# Substitutions in a minibinder against NirD

A tyrosine sits on a strand of NirD, the small subunit of nitrite reductase from Paenibacillus, just ahead of a loop that mixes aspartates with hydrophobic side chains. The surface around it was the site for a 93-residue minibinder. All structures and binding effects described here were computed, and none was measured.

Target sequence: MENKTVLATDSIRYVTVGRLDDFLVRIGRTIEVEGKVIAFFRASDDRLFAVDDRNPHRKGGPLSEGIVSGHDLYDPLYDTKISLETGQVYEPDSGSVRTYPVRVEGSEVLVGLPISE

Starting binder sequence: DNLTPEEREASVKAMKRMVKVRRDKSDEEIEKINKKYGSKLKKSDVEKLAEEAMKKIEKFKKGELSYDDAVKAVRKLMRALRGKSEYLDALLQ

The two are predicted to dock like this:
């Protein structure tokens, strides 16, 4: 049990969201998990990322239909670039999107959610 | 490309939608982008880049071009709409 699991002291609990094979490479997938709408992305190196499926642009909108390149997301609507690792929007734009930790255990994909949220 | 047929079709749809959104921008929207990023795009520039991207997407759909090369064409259109393409080209090398 690593520090990330001990982050249960920070009230984080991991929830199964599917099997690895359910996540197509480079194709975003939106899953509602305990009332949160989360976009999942599988990069070409098979790393998985999870962010709120809420575009940081003031007009909002989804992120799941964007283009994944490396560990970055090219926004489907507003011509912005977002780091999937940090949720930060690259300059010259601004904003951020909440990220969630993702684990793969065997063939199962799990997302870390804060317990108090 | 190590894509399944399902992944290829989904990727094609996503790329085409992203191109269409940018291709459909009005002159007014392009002017706002130019002011925001200090660029000098014309609608004809956006149309040319969109046509190039669509051709590459069709080749990718047919298995004649890699995913990464098709994405490069879509990203070229997006980079032009995000400002100075020379700066963005350096980042993508």
């Amino acid at each position: 049990m690593e520090n990330k699991t001990v982050l249960a002291t920070d009230s984080i609990r991991y929830v199964t969201v599917g099997r690895l094979d359910d996540f197509l490479v480079r194709i975003g997938r939106t899953i509602e998990v305990e009332g949160k709408v989360i976009a999942f992305f599988r990069a070409s190196d098979d790393r998985l990322f999870a962010v709120d499926d809420r575009n940081p642009h003031r007009k909002g909108g989804p992120l799941s239909e964007g283009i994944v390149s490396g560990h970055d997301l090219y926004d489907p609507l507003y011509d912005t670039k977002i780091s999937l690792e940090t949720g930060q929007v690259y300059e010259p734009d601004s904003g951020s999107v909440r990220t969630y930790p993702v684990r793969v255990e065997g063939s199962e994909v799990l997302v870390g959610l804060p317990i108090s949220e | 490309d190590n894509l399944t047929p399902e992944e290829r079709e989904a990727s094609v749809k996503a790329m085409k939608r992203m191109v269409k959104v940018r291709r459909d921008k009005s002159d007014e929207e392009i002017e706002k982008i130019n002011k925001k990023y200090g660029s000098k795009l014309k609608k004809s520039d956006v149309e040319k880049l969109a046509e190039e991207a669509m051709k590459k997407i069709e080749k990718f759909k047919k298995g004649e071009l890699s995913y990464d090369d098709a994405v490069k064409a879509v990203r070229k259109l997006m980079r032009a709409l995000r400002g100075k393409s020379e700066y963005l080209d350096a980042l993508l090398q």

The starting binder could not be placed on NirD with confidence. Each design was made from the best one so far, called the parent.

## The end of helix 1

Binder Arg22 to Leu scored level with the parent. Neither the charged nor the hydrophobic side chain gave a reliable placement, so there were no contacts to compare, and Arg22 stayed.

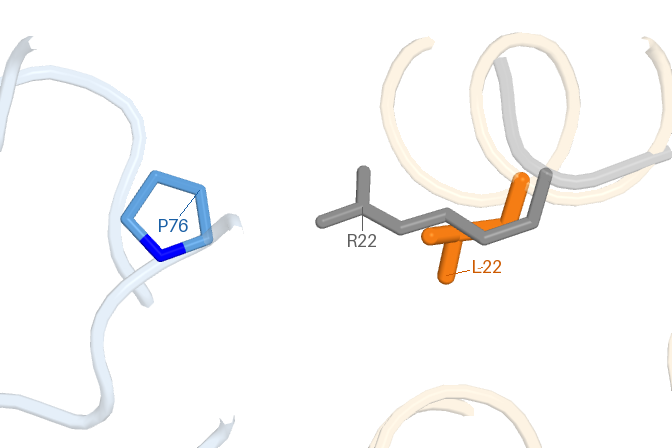
Binder Arg22 to Leu near target Pro76, with the old binder laid onto the new pose, the old side chain gray, the new one orange and the target blue. The close-ups each come from a single predicted structure, whose polar contacts are dashed; the text goes by what most predictions agree on, which may be fewer bonds.

With binder Val21 to Arg, the modelled interface improved, and this design became the parent. The binder now took a defined position, in which Arg21 formed a salt bridge with target Glu65 and lay against target Leu77. Arginine probably suited the spot because it offers a charged tip to the acid and a long aliphatic stem to the leucine.

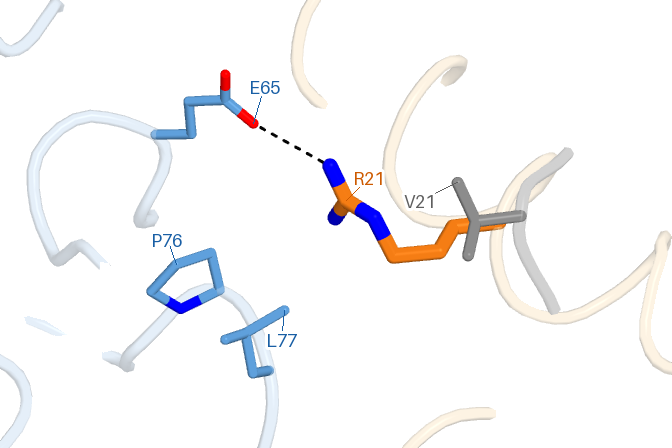
Binder Val21 to Arg with target Glu65, Pro76 and Leu77, the old binder laid onto the new pose.

## Helices 1 and 4 beside the target's Leu24–Ile27 loop

Binder Glu6 to Ala, early in helix 1, scored below the parent. The glutamate had rested against target Leu24, and with alanine the placement became uncertain. A methyl group may be too short to maintain that contact.

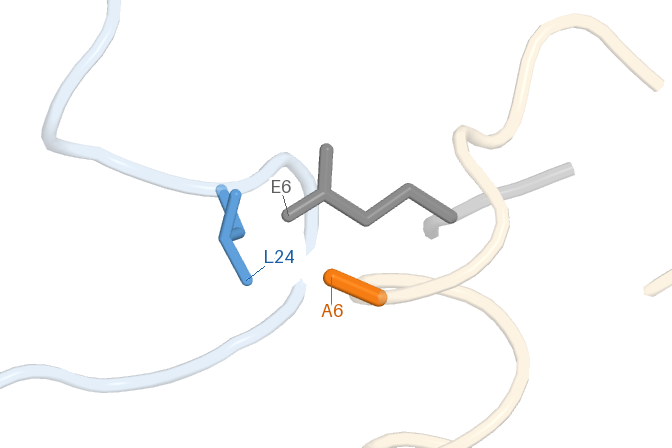
Binder Glu6 to Ala beside target Leu24.

Changing binder Ser11 to Thr made the modelled interface deteriorate. The serine, in helix 1, had only grazed target Ile27, and the threonine design had no dependable placement. A branched side chain may have crowded this position or suited the helix less well.

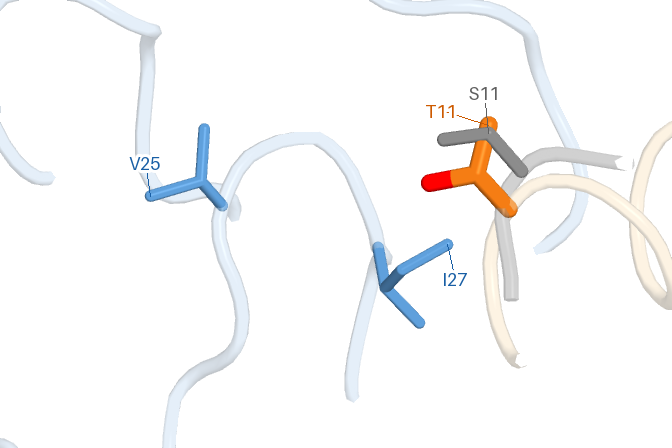
Binder Ser11 to Thr with target Val25 and Ile27.

In helix 4, binder Tyr67 to Phe scored below the parent. The tyrosine had lain against target Arg26 and Ile67 and hydrogen bonded to the backbone of target Val68. Phenylalanine lacks only the hydroxyl, yet the binder lost its defined position, which suggests that this hydrogen bond helped to anchor it.

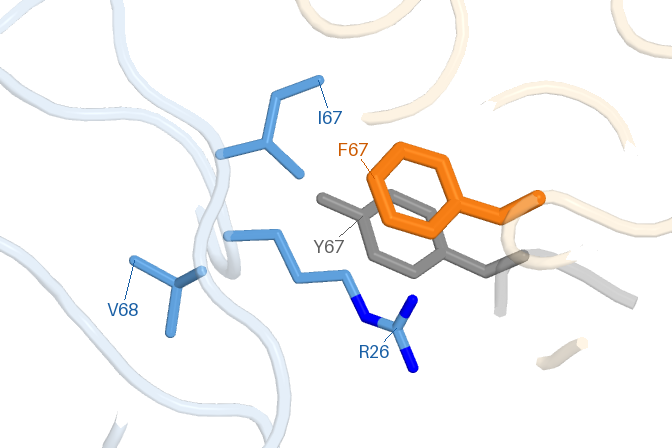
Binder Tyr67 to Phe with target Arg26, Ile67 and Val68.

## Around target Glu65 and Asp79

Binder Ala14 to Leu and Lys25 to Arg, made together, improved the modelled interface, and both were carried forward. In helix 1, Leu14 reached target Glu65, where alanine had made no lasting contact. Binder position 25, in a loop, had no steady partner before or after, and the salt bridge from binder Arg21 to target Glu65 was lost. The added packing is a plausible cause of the gain, but neither substitution was tested alone.

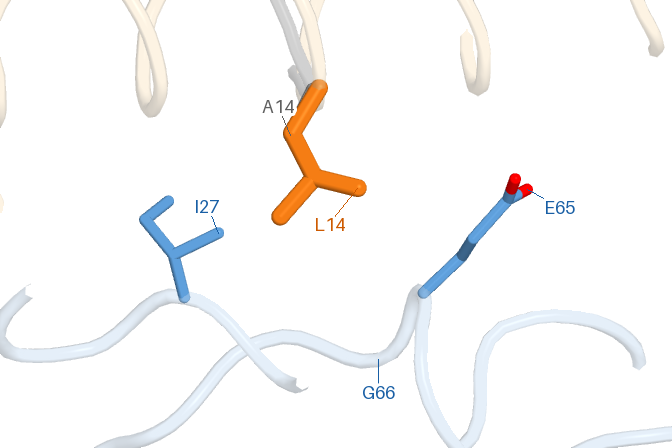
Binder Ala14 to Leu with target Ile27, Glu65 and Gly66.

The design with binder Arg82 to Tyr scored far below the parent. From helix 4, the arginine had formed a salt bridge with target Asp93, hydrogen bonded to the backbone of target Tyr78 and leaned on target Asp79. With tyrosine, no reliable placement remained, probably because a neutral ring could not replace a flexible positive side chain at this acidic patch.

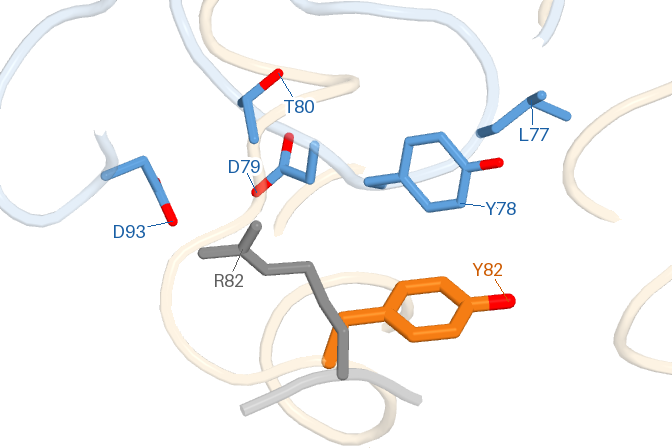
Binder Arg82 to Tyr, laid onto the earlier design's pose, with target Tyr78, Asp79 and Asp93.

## The binder's terminal segments

Binder Glu6 to Asn left the modelled interface about as it was, and the parent was retained. Contact with target Leu24 became marginal, while binder Arg21 regained its salt bridge with target Glu65. The negative charge at position 6 thus appeared dispensable. Asparagine may preserve some reach that alanine lacked, although the two were tried in different parents.

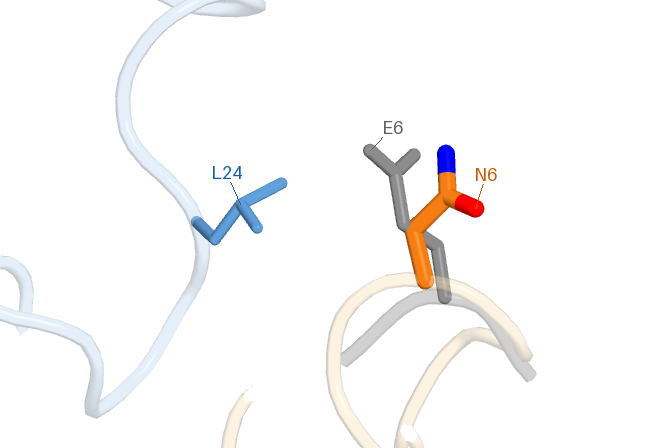
Binder Glu6 to Asn beside target Leu24.

Shortening binder Glu7 to Asp made no clear difference and was not kept. The glutamate, in helix 1, had fitted against target Leu24 and Val25 and hydrogen bonded to the Val25 backbone, whereas aspartate only brushed that loop. Elsewhere, binder Leu14 met target Ile27, binder Arg21 paired with target Glu65, and binder Arg22 bonded to the backbone of target Asp75. These gains may have offset the local loss.

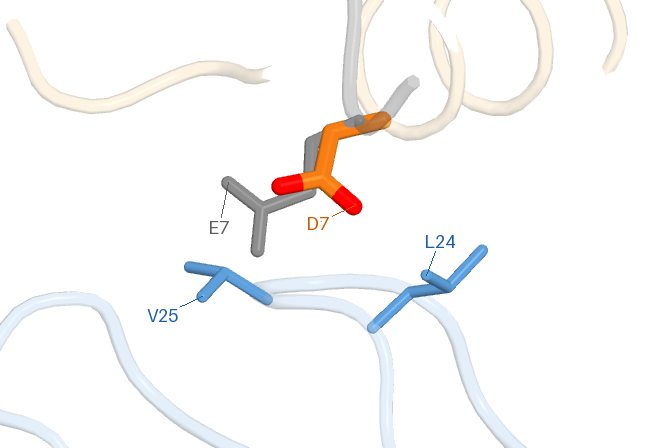
Binder Glu7 to Asp with target Leu24 and Val25.

A design combining binder Leu3 to Asp and Tyr87 to Leu, both in loops, scored on a par with the parent, which stayed in place. Asp3 turned a faint contact with target Arg26 into a salt bridge, while Leu87 gave up the tyrosine's contact with target Pro92. The effects may have cancelled, or both may have been small.

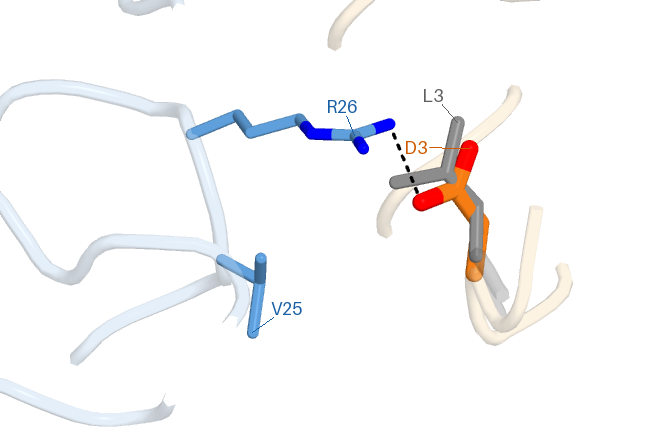
Binder Leu3 to Asp with target Val25 and Arg26.

At the chain's tip, binder Asp1 to Asn scored about the same as the parent and was set aside. Neither residue engaged the target consistently. The salt bridge between binder Arg21 and target Glu65 reappeared, again without a net benefit.

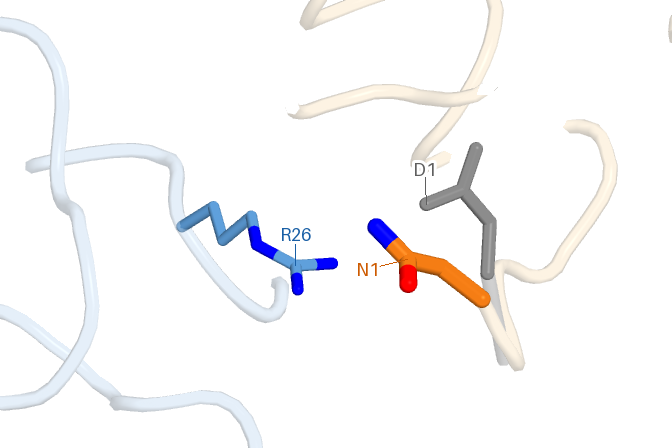
Binder Asp1 to Asn with target Arg26.

Binder Tyr87 to Ser scored above the parent and replaced it. The contact with target Pro92 disappeared and serine found no steady partner, but distant binder Leu3 settled against target Arg26. The local contacts do not explain the gain. Leucine had also removed the ring, without benefit, so a small polar residue may suit this loop, though the accompanying substitution in that design clouds the comparison.

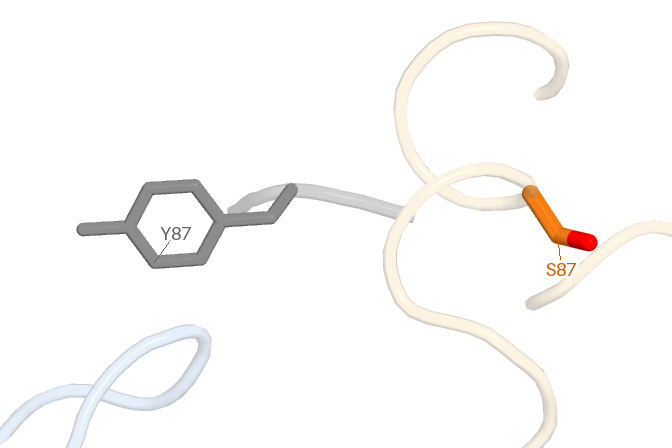
Binder Tyr87 to Ser, the old binder laid onto the new pose, with no target residue near enough to draw.

## Along the target's Ile67–Ser69 strand

After binder Met15 to Arg, in helix 1, the modelled interface deteriorated sharply. Arginine pressed against target Ile67, which methionine had only skimmed. However, binder Leu3 left target Arg26, binder Arg75 lost a hydrogen bond to target Tyr74, and binder Met78 parted from target Asp79. Fitting a charged group beside a hydrophobic residue may have disturbed the wider interface.

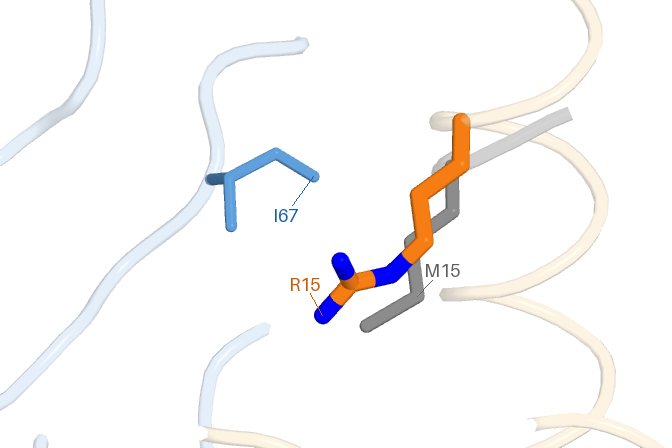
Binder Met15 to Arg beside target Ile67.

Binder Asp68 to Leu, in helix 4, scored far below the parent. The aspartate had lightly touched target Ser69, but leucine lay against target Arg26 and the binder shifted. Binder Lys36 and Tyr37 gained polar contacts with target Asp93 and Asp79, respectively, and binder Leu3 moved from target Arg26 to Leu24. Meanwhile, binder Glu6 lost target Leu24 and binder Glu7 lost its bond to the target Val25 backbone. The new contacts apparently did not make up for dislodging the start of helix 1.

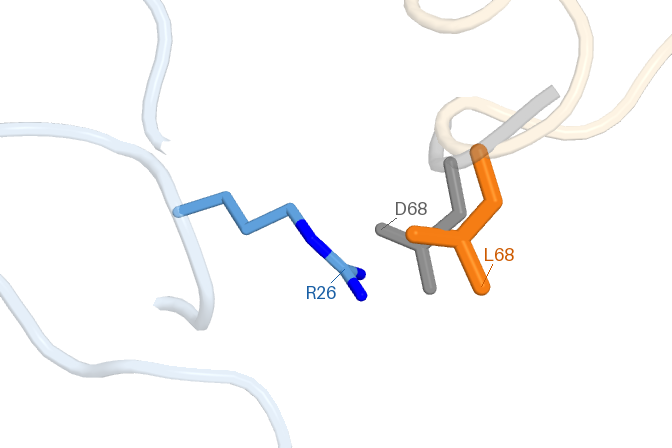
Binder Asp68 to Leu with target Arg26, the old binder laid onto the new pose.

## The target loops bearing Asp93 and Ile27

The modelled interface improved with binder Leu81 to Arg, which was carried forward. The leucine, in helix 4, had scarcely reached target Asp79. Arginine lay along that residue, hydrogen bonded to its backbone and formed a salt bridge with target Asp93, which also gained a hydrogen bond from binder Tyr37. Binder Arg82 gave up its contacts with both aspartates, and binder Leu3 no longer rested on target Arg26. Position 81 thus seemed to take over the acidic patch, perhaps from a better angle.

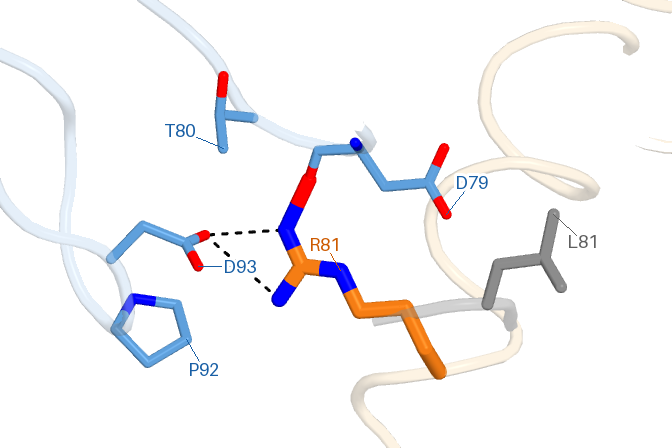
Binder Leu81 to Arg with target Asp79, Thr80, Pro92 and Asp93, the old binder laid onto the new pose.

Binder Ser11 to Leu brought a large deterioration in the modelled interface. Where serine had hardly met target Ile27, leucine pressed against both it and target Arg26. Binder Leu14 also reached target Ile67, and binder Lys36 paired with target Asp93. Along helix 1, however, Glu7 lost its packing against target Val25, Met18 left target Tyr74, and Arg22 lost its bond to the target Asp75 backbone. Together with the threonine result, this suggests that extra bulk at position 11 keeps the helix from seating well.

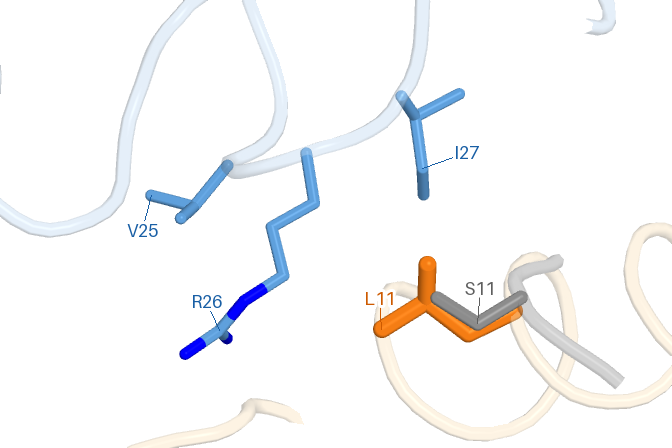
Binder Ser11 to Leu with target Val25, Arg26 and Ile27.

## The whole interface

The best design combined binder Ala14 to Leu, Val21 to Arg, Lys25 to Arg, Leu81 to Arg and Tyr87 to Ser. It scored far above the starting binder, and its interface was predicted with confidence.

Final binder sequence: DNLTPEEREASVKLMKRMVKRRRDRSDEEIEKINKKYGSKLKKSDVEKLAEEAMKKIEKFKKGELSYDDAVKAVRKLMRARRGKSESLDALLQ

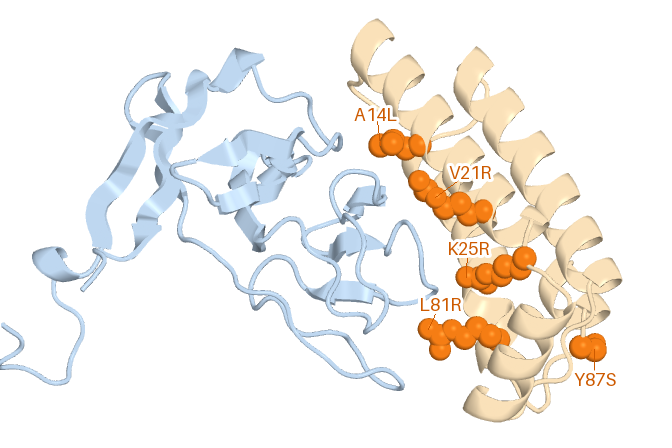
The final complex, with the target pale blue, the binder pale orange and the side chains that differ from the start as orange spheres.

The predictions favored arginines facing the target's acidic loops, often bonding to the backbone as well. In the final model, binder Arg17 and Arg21 paired with target Glu65, binder Arg22 and Arg25 with target Asp79, and binder Arg81 with target Asp93. Nonpolar side chains covered the strands, with binder Met18 and Val71 against target Ile67 and Tyr74, and binder Met78 against that same tyrosine, although those positions were never varied.

Predicted binding also favored side chains able to hydrogen bond to the target's backbone, most clearly binder Tyr67 with its hydroxyl. Binder Glu7 made such a bond too, but aspartate was tolerated there. Elsewhere on the binder, the models preferred serine at positions 11 and 87, accepted glutamate or asparagine at 6, and placed Leu14 against target Glu65.

The predictions argued against alanine at binder position 6, added bulk at 11, arginine at 15, phenylalanine at 67, leucine at 68 and tyrosine at 82. At positions 11, 15 and 68, a closer local contact came with losses elsewhere and much poorer predicted binding, so a new contact was worth judging by its effect on the whole interface.